The target was an ABC transporter related protein, possibly a single domain of it. Its site spanned helices, strands and loops, mixing hydrophobic and charged side chains. All structures and outcomes described here were computed, and none was measured.

Target sequence: MRLRDVSRDYDAGGRRFAALRGVHLDVRRGESVAVVGRSGSGKSTLLNLLTGIDRPTTGTIDVGGAALHAMSEGALTAWRGRHVGIVFQQFHLLPTLSVADNVLLAMDFVGVIPARERRTRALHLLDRVGLADHAAKPPGALSGGEQQRAAVARALANDPSLLVADEPTGNLDSRTSDAIVALLLEQVAGGRTLLVVTHDAAIASRLGRTVTLDDGRVARDTVPNVLHAS

The starting design, an 85-residue minibinder, was the first incumbent: MNEELIEKLKKEIKEYLKDEEDVDIVADILEKAYEKFEDDPEGFWDQVVDEVAEKFSKKGDEKVLRKVLAFIQKYVIWFVFLSSS

Computed backbone of the complex, before any changes:
Amino acid sequence: MRLRDVSRDYDAGGRRFAALRGVHLDVRRGESVAVVGRSGSGKSTLLNLLTGIDRPTTGTIDVGGAALHAMSEGALTAWRGRHVGIVFQQFHLLPTLSVADNVLLAMDFVGVIPARERRTRALHLLDRVGLADHAAKPPGALSGGEQQRAAVARALANDPSLLVADEPTGNLDSRTSDAIVALLLEQVAGGRTLLVVTHDAAIASRLGRTVTLDDGRVARDTVPNVLHAS
Amino acid sequence: MNEELIEKLKKEIKEYLKDEEDVDIVADILEKAYEKFEDDPEGFWDQVVDEVAEKFSKKGDEKVLRKVLAFIQKYVIWFVFLSSS
Repeated sequence: MRLRDVSRDYDAGGRRFAALRGVHLDVRRGESVAVVGRSGSGKSTLLNLLTGIDRPTTGTIDVGGAALHAMSEGALTAWRGRHVGIVFQQFHLLPTLSVADNVLLAMDFVGVIPARERRTRALHLLDRVGLADHAAKPPGALSGGEQQRAAVARALANDPSLLVADEPTGNLDSRTSDAIVALLLEQVAGGRTLLVVTHDAAIASRLGRTVTLDDGRVARDTVPNVLHAS
Repeated sequence: MNEELIEKLKKEIKEYLKDEEDVDIVADILEKAYEKFEDDPEGFWDQVVDEVAEKFSKKGDEKVLRKVLAFIQKYVIWFVFLSSS
């Protein structure tokens, strides 16, 4: 993915503020990248732009050959559904559905997997994250760690090239957090790109690269030659 | 606060659901939850999920309930995500 001179301005509470200020960033396919910084540094804004949930005020964003900054809203929605899997700090599993149905529903919305194959694929994904015996359970019957594994399975439902996690261990104890980070890193081996937004230095140290945001700018990047190679 | 996003969600639900009554039910749920939880994205999410499950379960149409839940999982999460920044 490639960002060039990316800025994002908001009008919140009757005042303007610049959430991102001329960001340049290159991330190659198959990288694992931690995005770190203080509250208000622009981490969530950067994540929103890279996933196509929000649009830049200025600059260009290219992800996997898609020029996100130039796409229509409908095209962005279709692109995001097909190419981006998201894991949130809050699990956002639908409590009225089984664990399997939560994963299956992500496929139903995008519609690229044949309807008759979706349940079998959902069960396969749950088995891969260690939840084969929990497929028929409601989310409330799962531990926090098990719910997050289900959320990872849901994020993988449409075989995304980009996996994004926003504070994915913020509600978990340290041992469970280690297991979830290991699960996310396993998904990189097939050429998938991983971005993790976190304030936890221990989590960030497990990824191949750390990008530090400060006041809407890239203050540090631990892989200096990546920018040169693009 | 992000009234543009709520109007965008209402527009998207109109294109996604065919029955205008169902659209009106979901749009009303979104609007009331936004008014109550403007600065509480997780409260907004919980309210929308609970209200949809209640109202569409009473209608007894599982296909419609599943479509609305799919919309919530894929679109309403935008509000939660953007409002958390």

The first candidate swapped binder glutamine 73 to asparagine and leucine 82 to tyrosine, both in helix 4. Gln73 had hydrogen-bonded to the backbone of target Asn102 and touched Arg154, while Leu82 lay against Asn48 and Ile53. The pair was expected to weaken the complex. No reliable pose emerged, and neither swap could be blamed alone.

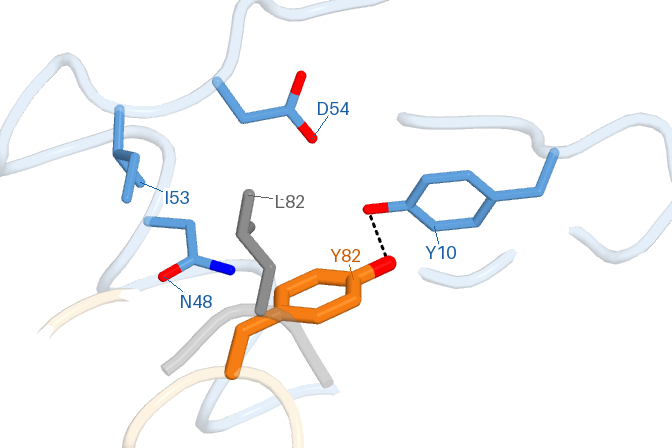
Leucine 82 to tyrosine near target Asn48 and Ile53, with the old side chain gray, the new one orange and target residues blue. The close-ups each come from a single predicted structure, whose polar contacts are dashed; a bond that most other predictions lack is treated as absent in the text.

Leucine 82 to phenylalanine altered the same contact with target Asn48 and Ile53. This binder was predicted to be looser than the incumbent. It also lacked a dependable pose, suggesting that aromatic rings fitted poorly here.

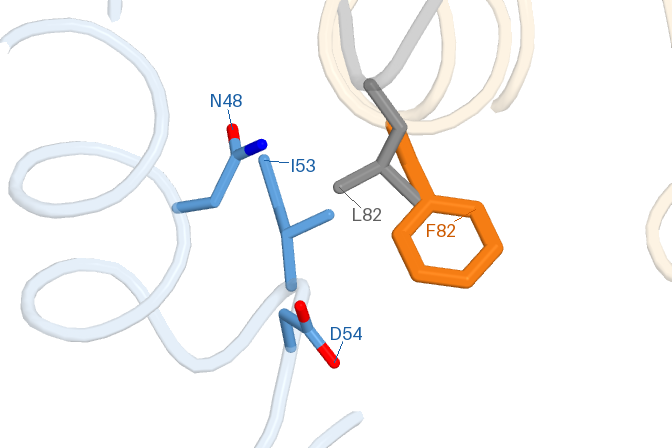
Leucine 82 to phenylalanine near target Asn48 and Ile53.

In helix 3, glutamate 42 to glutamine neutralized a residue that touched target Gln90 and hydrogen-bonded to His92. The modelled interaction roughly matched the incumbent's, and the swap was not kept. Glutamine only grazed those partners, but new packing by binder Trp78, Phe79 and Phe81 may have compensated.

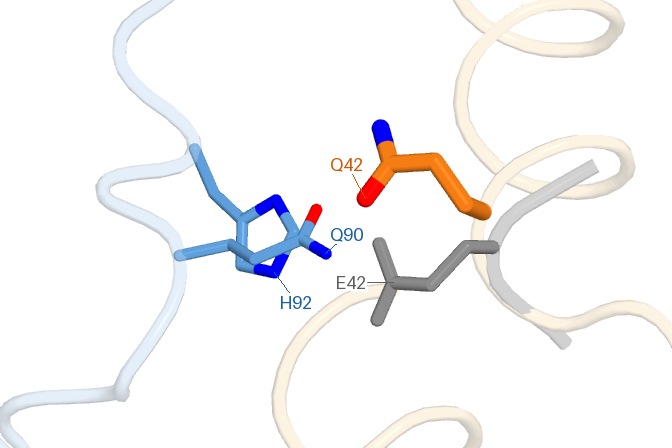
Glutamate 42 to glutamine beside target Gln90 and His92.

Isoleucine 77 to leucine reshaped a helix 4 side chain resting on target Phe88 and His92. The variant was predicted to bind far better and became the incumbent. Leucine kept both partners, while binder Gln73 reached target Leu105, Trp78 reached Val84, and Tyr75 hydrogen-bonded to Thr77. Leucine's greater helix propensity and different branching may have seated the helix better.

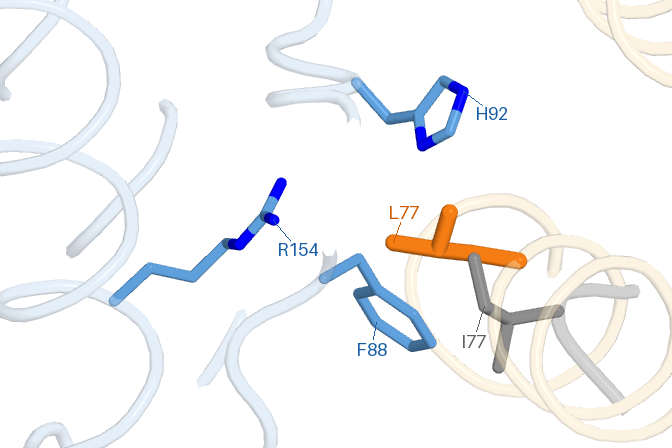
Isoleucine 77 to leucine among target Phe88, His92 and Arg154.

Tryptophan 45 to proline came with phenylalanine 79 to methionine. Trp45, in helix 3, had covered target His92 and Leu94, and Phe79, in helix 4, had met Ile53 and Arg80. A much weaker complex was expected. No convincing pose remained. Proline could have disrupted its helix, though two aromatic contacts were also removed.

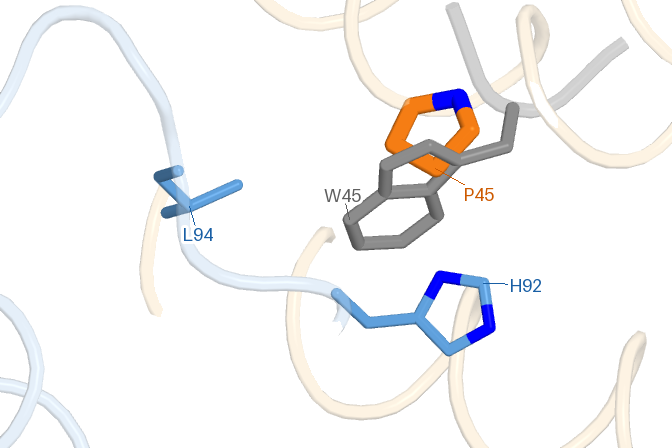
Tryptophan 45 to proline beside target His92 and Leu94.

Tyrosine 75 to leucine replaced a helix 4 residue that hydrogen-bonded to target Thr77 and leaned on Phe109. Predicted binding was far looser. The binder could not be placed with confidence, perhaps because leucine offered neither the ring nor the hydroxyl.

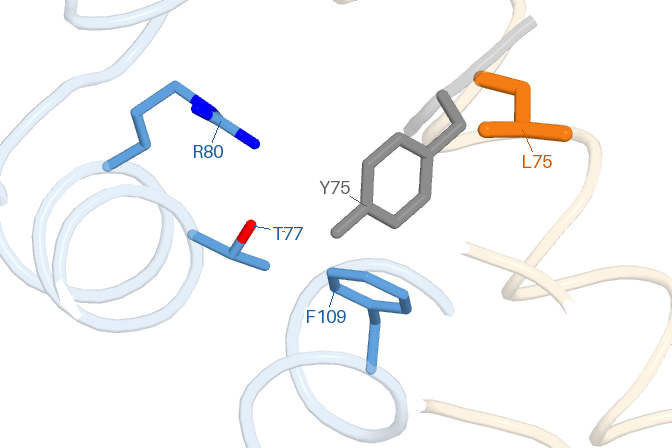
Tyrosine 75 to leucine near target Thr77, Arg80 and Phe109.

Another candidate combined glutamate 42 to glutamine with phenylalanine 79 to methionine, at the contacts with target Gln90 and His92 and with Ile53 and Arg80, respectively. The computed interaction was much weaker than the incumbent's. Gln42 again scarcely reached its partners, and Met79 held only Ile53. Glutamine's earlier neutrality cast suspicion on methionine, although that comparison had used a different incumbent.

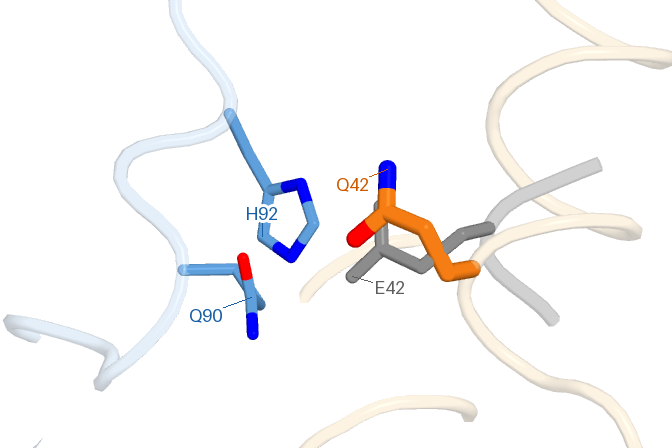
Glutamate 42 to glutamine next to target Gln90 and His92.

Phenylalanine 79 to arginine put a positive charge where the ring had met target Ile53 and Arg80. This variant was predicted to bind far worse. Its pose was unresolved, plausibly because the charge suited neither hydrophobic Ile53 nor positive Arg80.

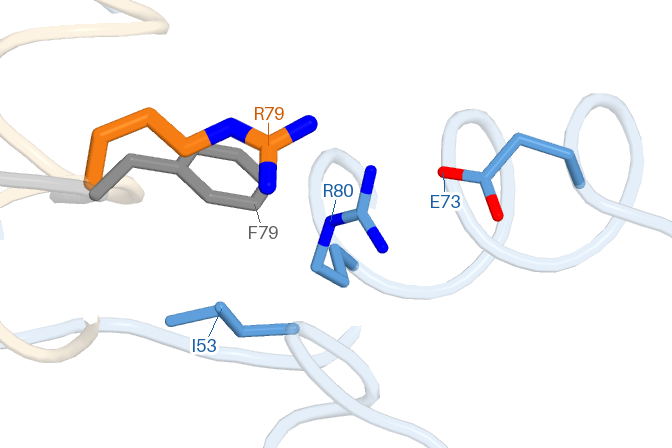
Phenylalanine 79 to arginine near target Ile53, Glu73 and Arg80.

Glutamate 42 to alanine trimmed the side chain that met target Gln90 and His92. The swap was expected to weaken the complex. Alanine made no lasting contact, and binder Tyr75 lost its hydrogen bond to target Thr77. Since glutamine had been tolerated, length or polarity probably mattered more than charge.

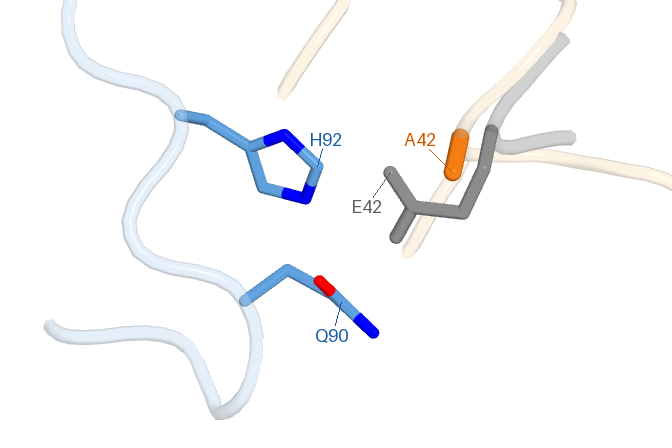
Glutamate 42 to alanine beside target Gln90 and His92.

Lysine 74 to arginine changed a helix 4 residue that touched only target Phe109. The binder was predicted to be tighter and took over as incumbent. Arginine kept Phe109, added Ala106 and hydrogen-bonded to the backbone of Gly81, probably helped by its longer reach and extra donors. Binder Glu12 also ceased to sit near the like-charged target Glu73.

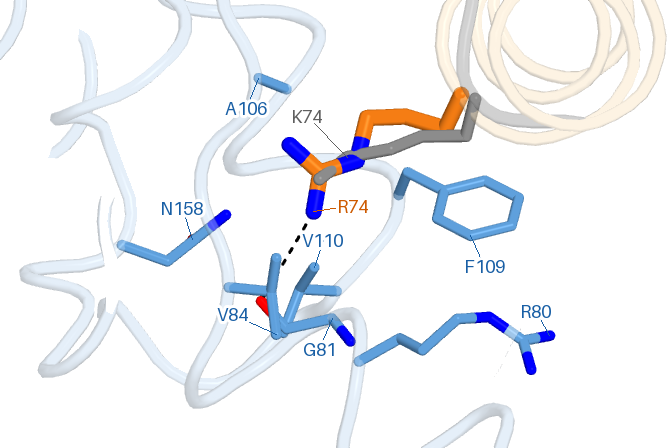
Lysine 74 to arginine among target Gly81, Ala106 and Phe109.

Alanine 70 to lysine was paired with phenylalanine 81 to methionine in helix 4. Ala70 had nestled against target Leu105 and Phe109, and Phe81 against Phe88 and His92. The modelled interaction was far weaker. No trustworthy pose was found, and either the charge on a hydrophobic patch or the missing ring could have been responsible.

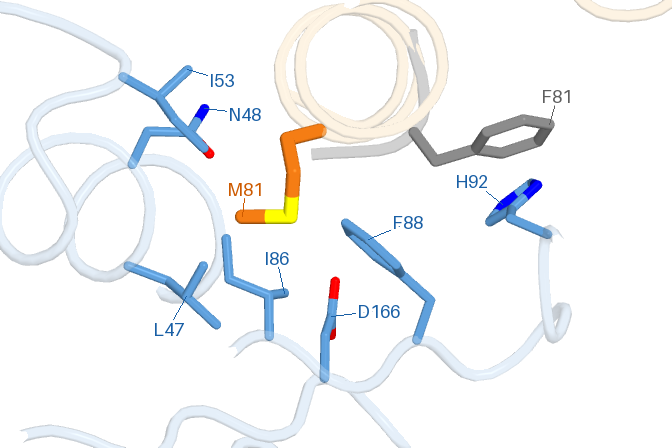
Phenylalanine 81 to methionine near target Phe88 and His92.

Alanine 70 to glutamine and tyrosine 75 to asparagine followed. Ala70 had faced target Leu105 and Phe109, while Tyr75 by then hydrogen-bonded to Thr77 and Arg80. The variant was predicted to bind worse. Gln70 retained both partners, but Asn75 merely brushed Arg80, and binder Arg66 lost its salt bridge to target Asp101. Shortening residue 75 was a plausible but unproven cause.

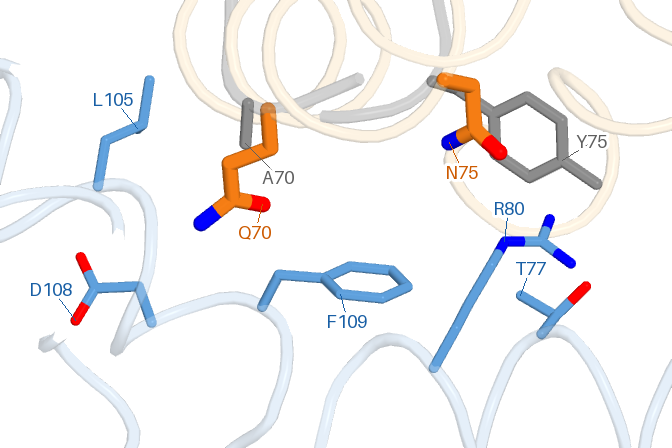
Alanine 70 to glutamine and tyrosine 75 to asparagine near target Thr77, Arg80, Leu105 and Phe109.

In helix 1, lysine 8 to tyrosine accompanied glutamate 12 to glutamine. Lys8 had formed a salt bridge with target Glu73, whereas Glu12 had no persistent partner. The pair was expected to strengthen the complex, and both swaps were carried forward. Tyr8 hydrogen-bonded to Glu73, and Gln12 remained unengaged. Removing an acid near Glu73 may have helped, but the contacts did not clearly explain the gain.

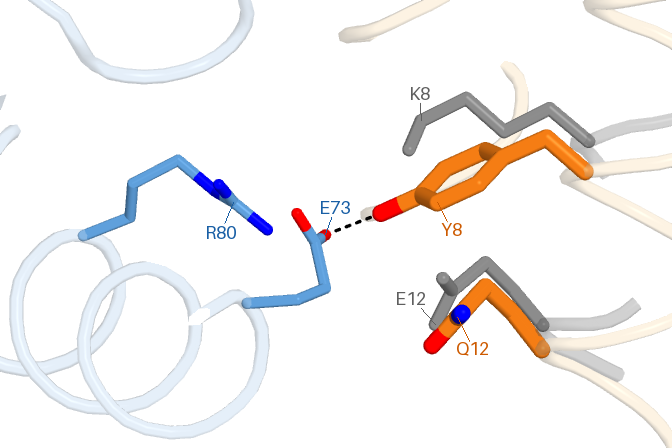
Lysine 8 to tyrosine and glutamate 12 to glutamine near target Glu73 and Arg80.

Isoleucine 6 to leucine, in helix 1, came with valine 76 to lysine, in helix 4. Neither original residue consistently touched the target. Predicted binding was much looser. No credible pose emerged, and lost contacts could not account for that. The binder's own packing may have suffered.

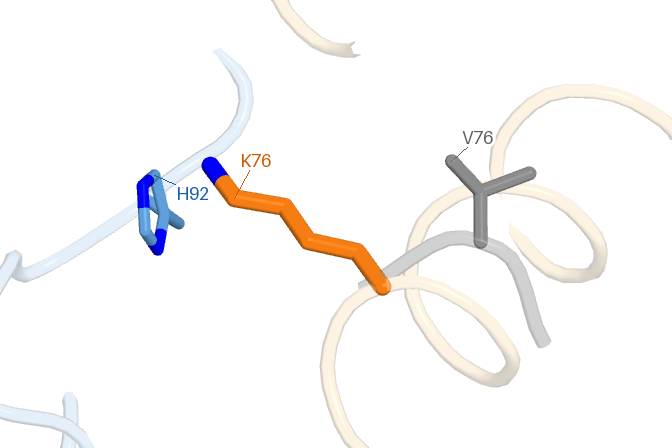
Valine 76 to lysine near target His92, with the variant laid onto the earlier design's pose.

Tryptophan 78 to aspartate and phenylalanine 81 to leucine changed two helix 4 rings. Trp78 had spanned target Ile53, Arg80, Val84, Ile86 and Phe88, while Phe81 met Phe88 and His92. The computed interaction was far weaker. Asp78 formed a salt bridge with Arg80 but otherwise kept only Ile53. Leu81 lost His92, packed against Ile53, Ile86 and Phe88, and made a backbone hydrogen bond with Asn48. The new polar bonds apparently could not replace the aromatic packing.

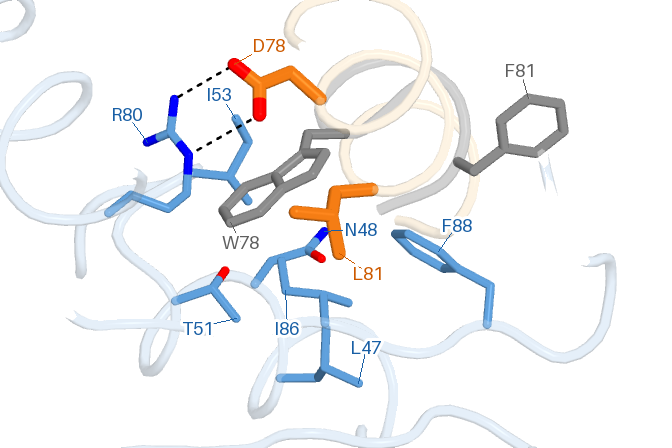
Tryptophan 78 to aspartate and phenylalanine 81 to leucine among target Asn48, Ile53, Arg80, Ile86 and Phe88.

The best design carried lysine 8 to tyrosine, glutamate 12 to glutamine, lysine 74 to arginine and isoleucine 77 to leucine. It was predicted to bind far better than the starting design, with a confidently modelled interface.

Final sequence: MNEELIEYLKKQIKEYLKDEEDVDIVADILEKAYEKFEDDPEGFWDQVVDEVAEKFSKKGDEKVLRKVLAFIQRYVLWFVFLSSS

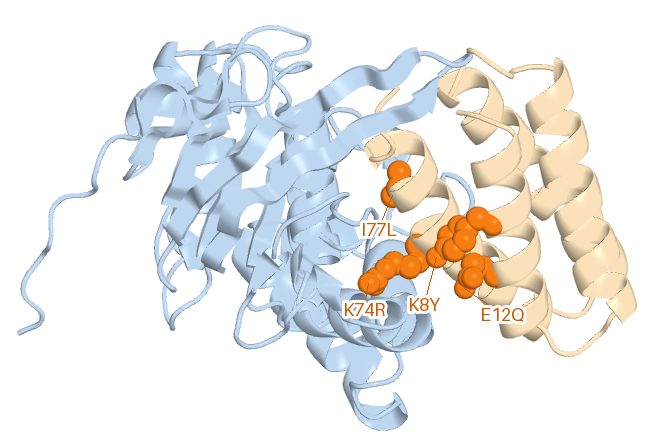
The final complex, with the target pale blue, the binder pale orange and side chains differing from the start as orange spheres.

Overall, the predictions favored a largely hydrophobic helix 4 over target Ile53, Phe88 and His92, with leucine at binder positions 77 and 82 and aromatic rings at 75, 78, 79 and 81. They favored arginine at 74, reaching the target backbone around Arg80 and Gly81, and a long polar side chain at 42. The best model also retained binder Trp45 on target His92 and Leu94, Ala70 on Leu105 and Phe109, Gln73 bonded to the Asn102 backbone, and Arg66 paired with Asp101 and Asp108. Tyr8 and Gln12 were supported only as a pair.

The predictions argued against rings at 82, leucine at 75, arginine at 79 and alanine at 42. Proline at 45, charges at 70, 76 or 78, and smaller residues at 81 also looked risky, although each had been tried only alongside another swap.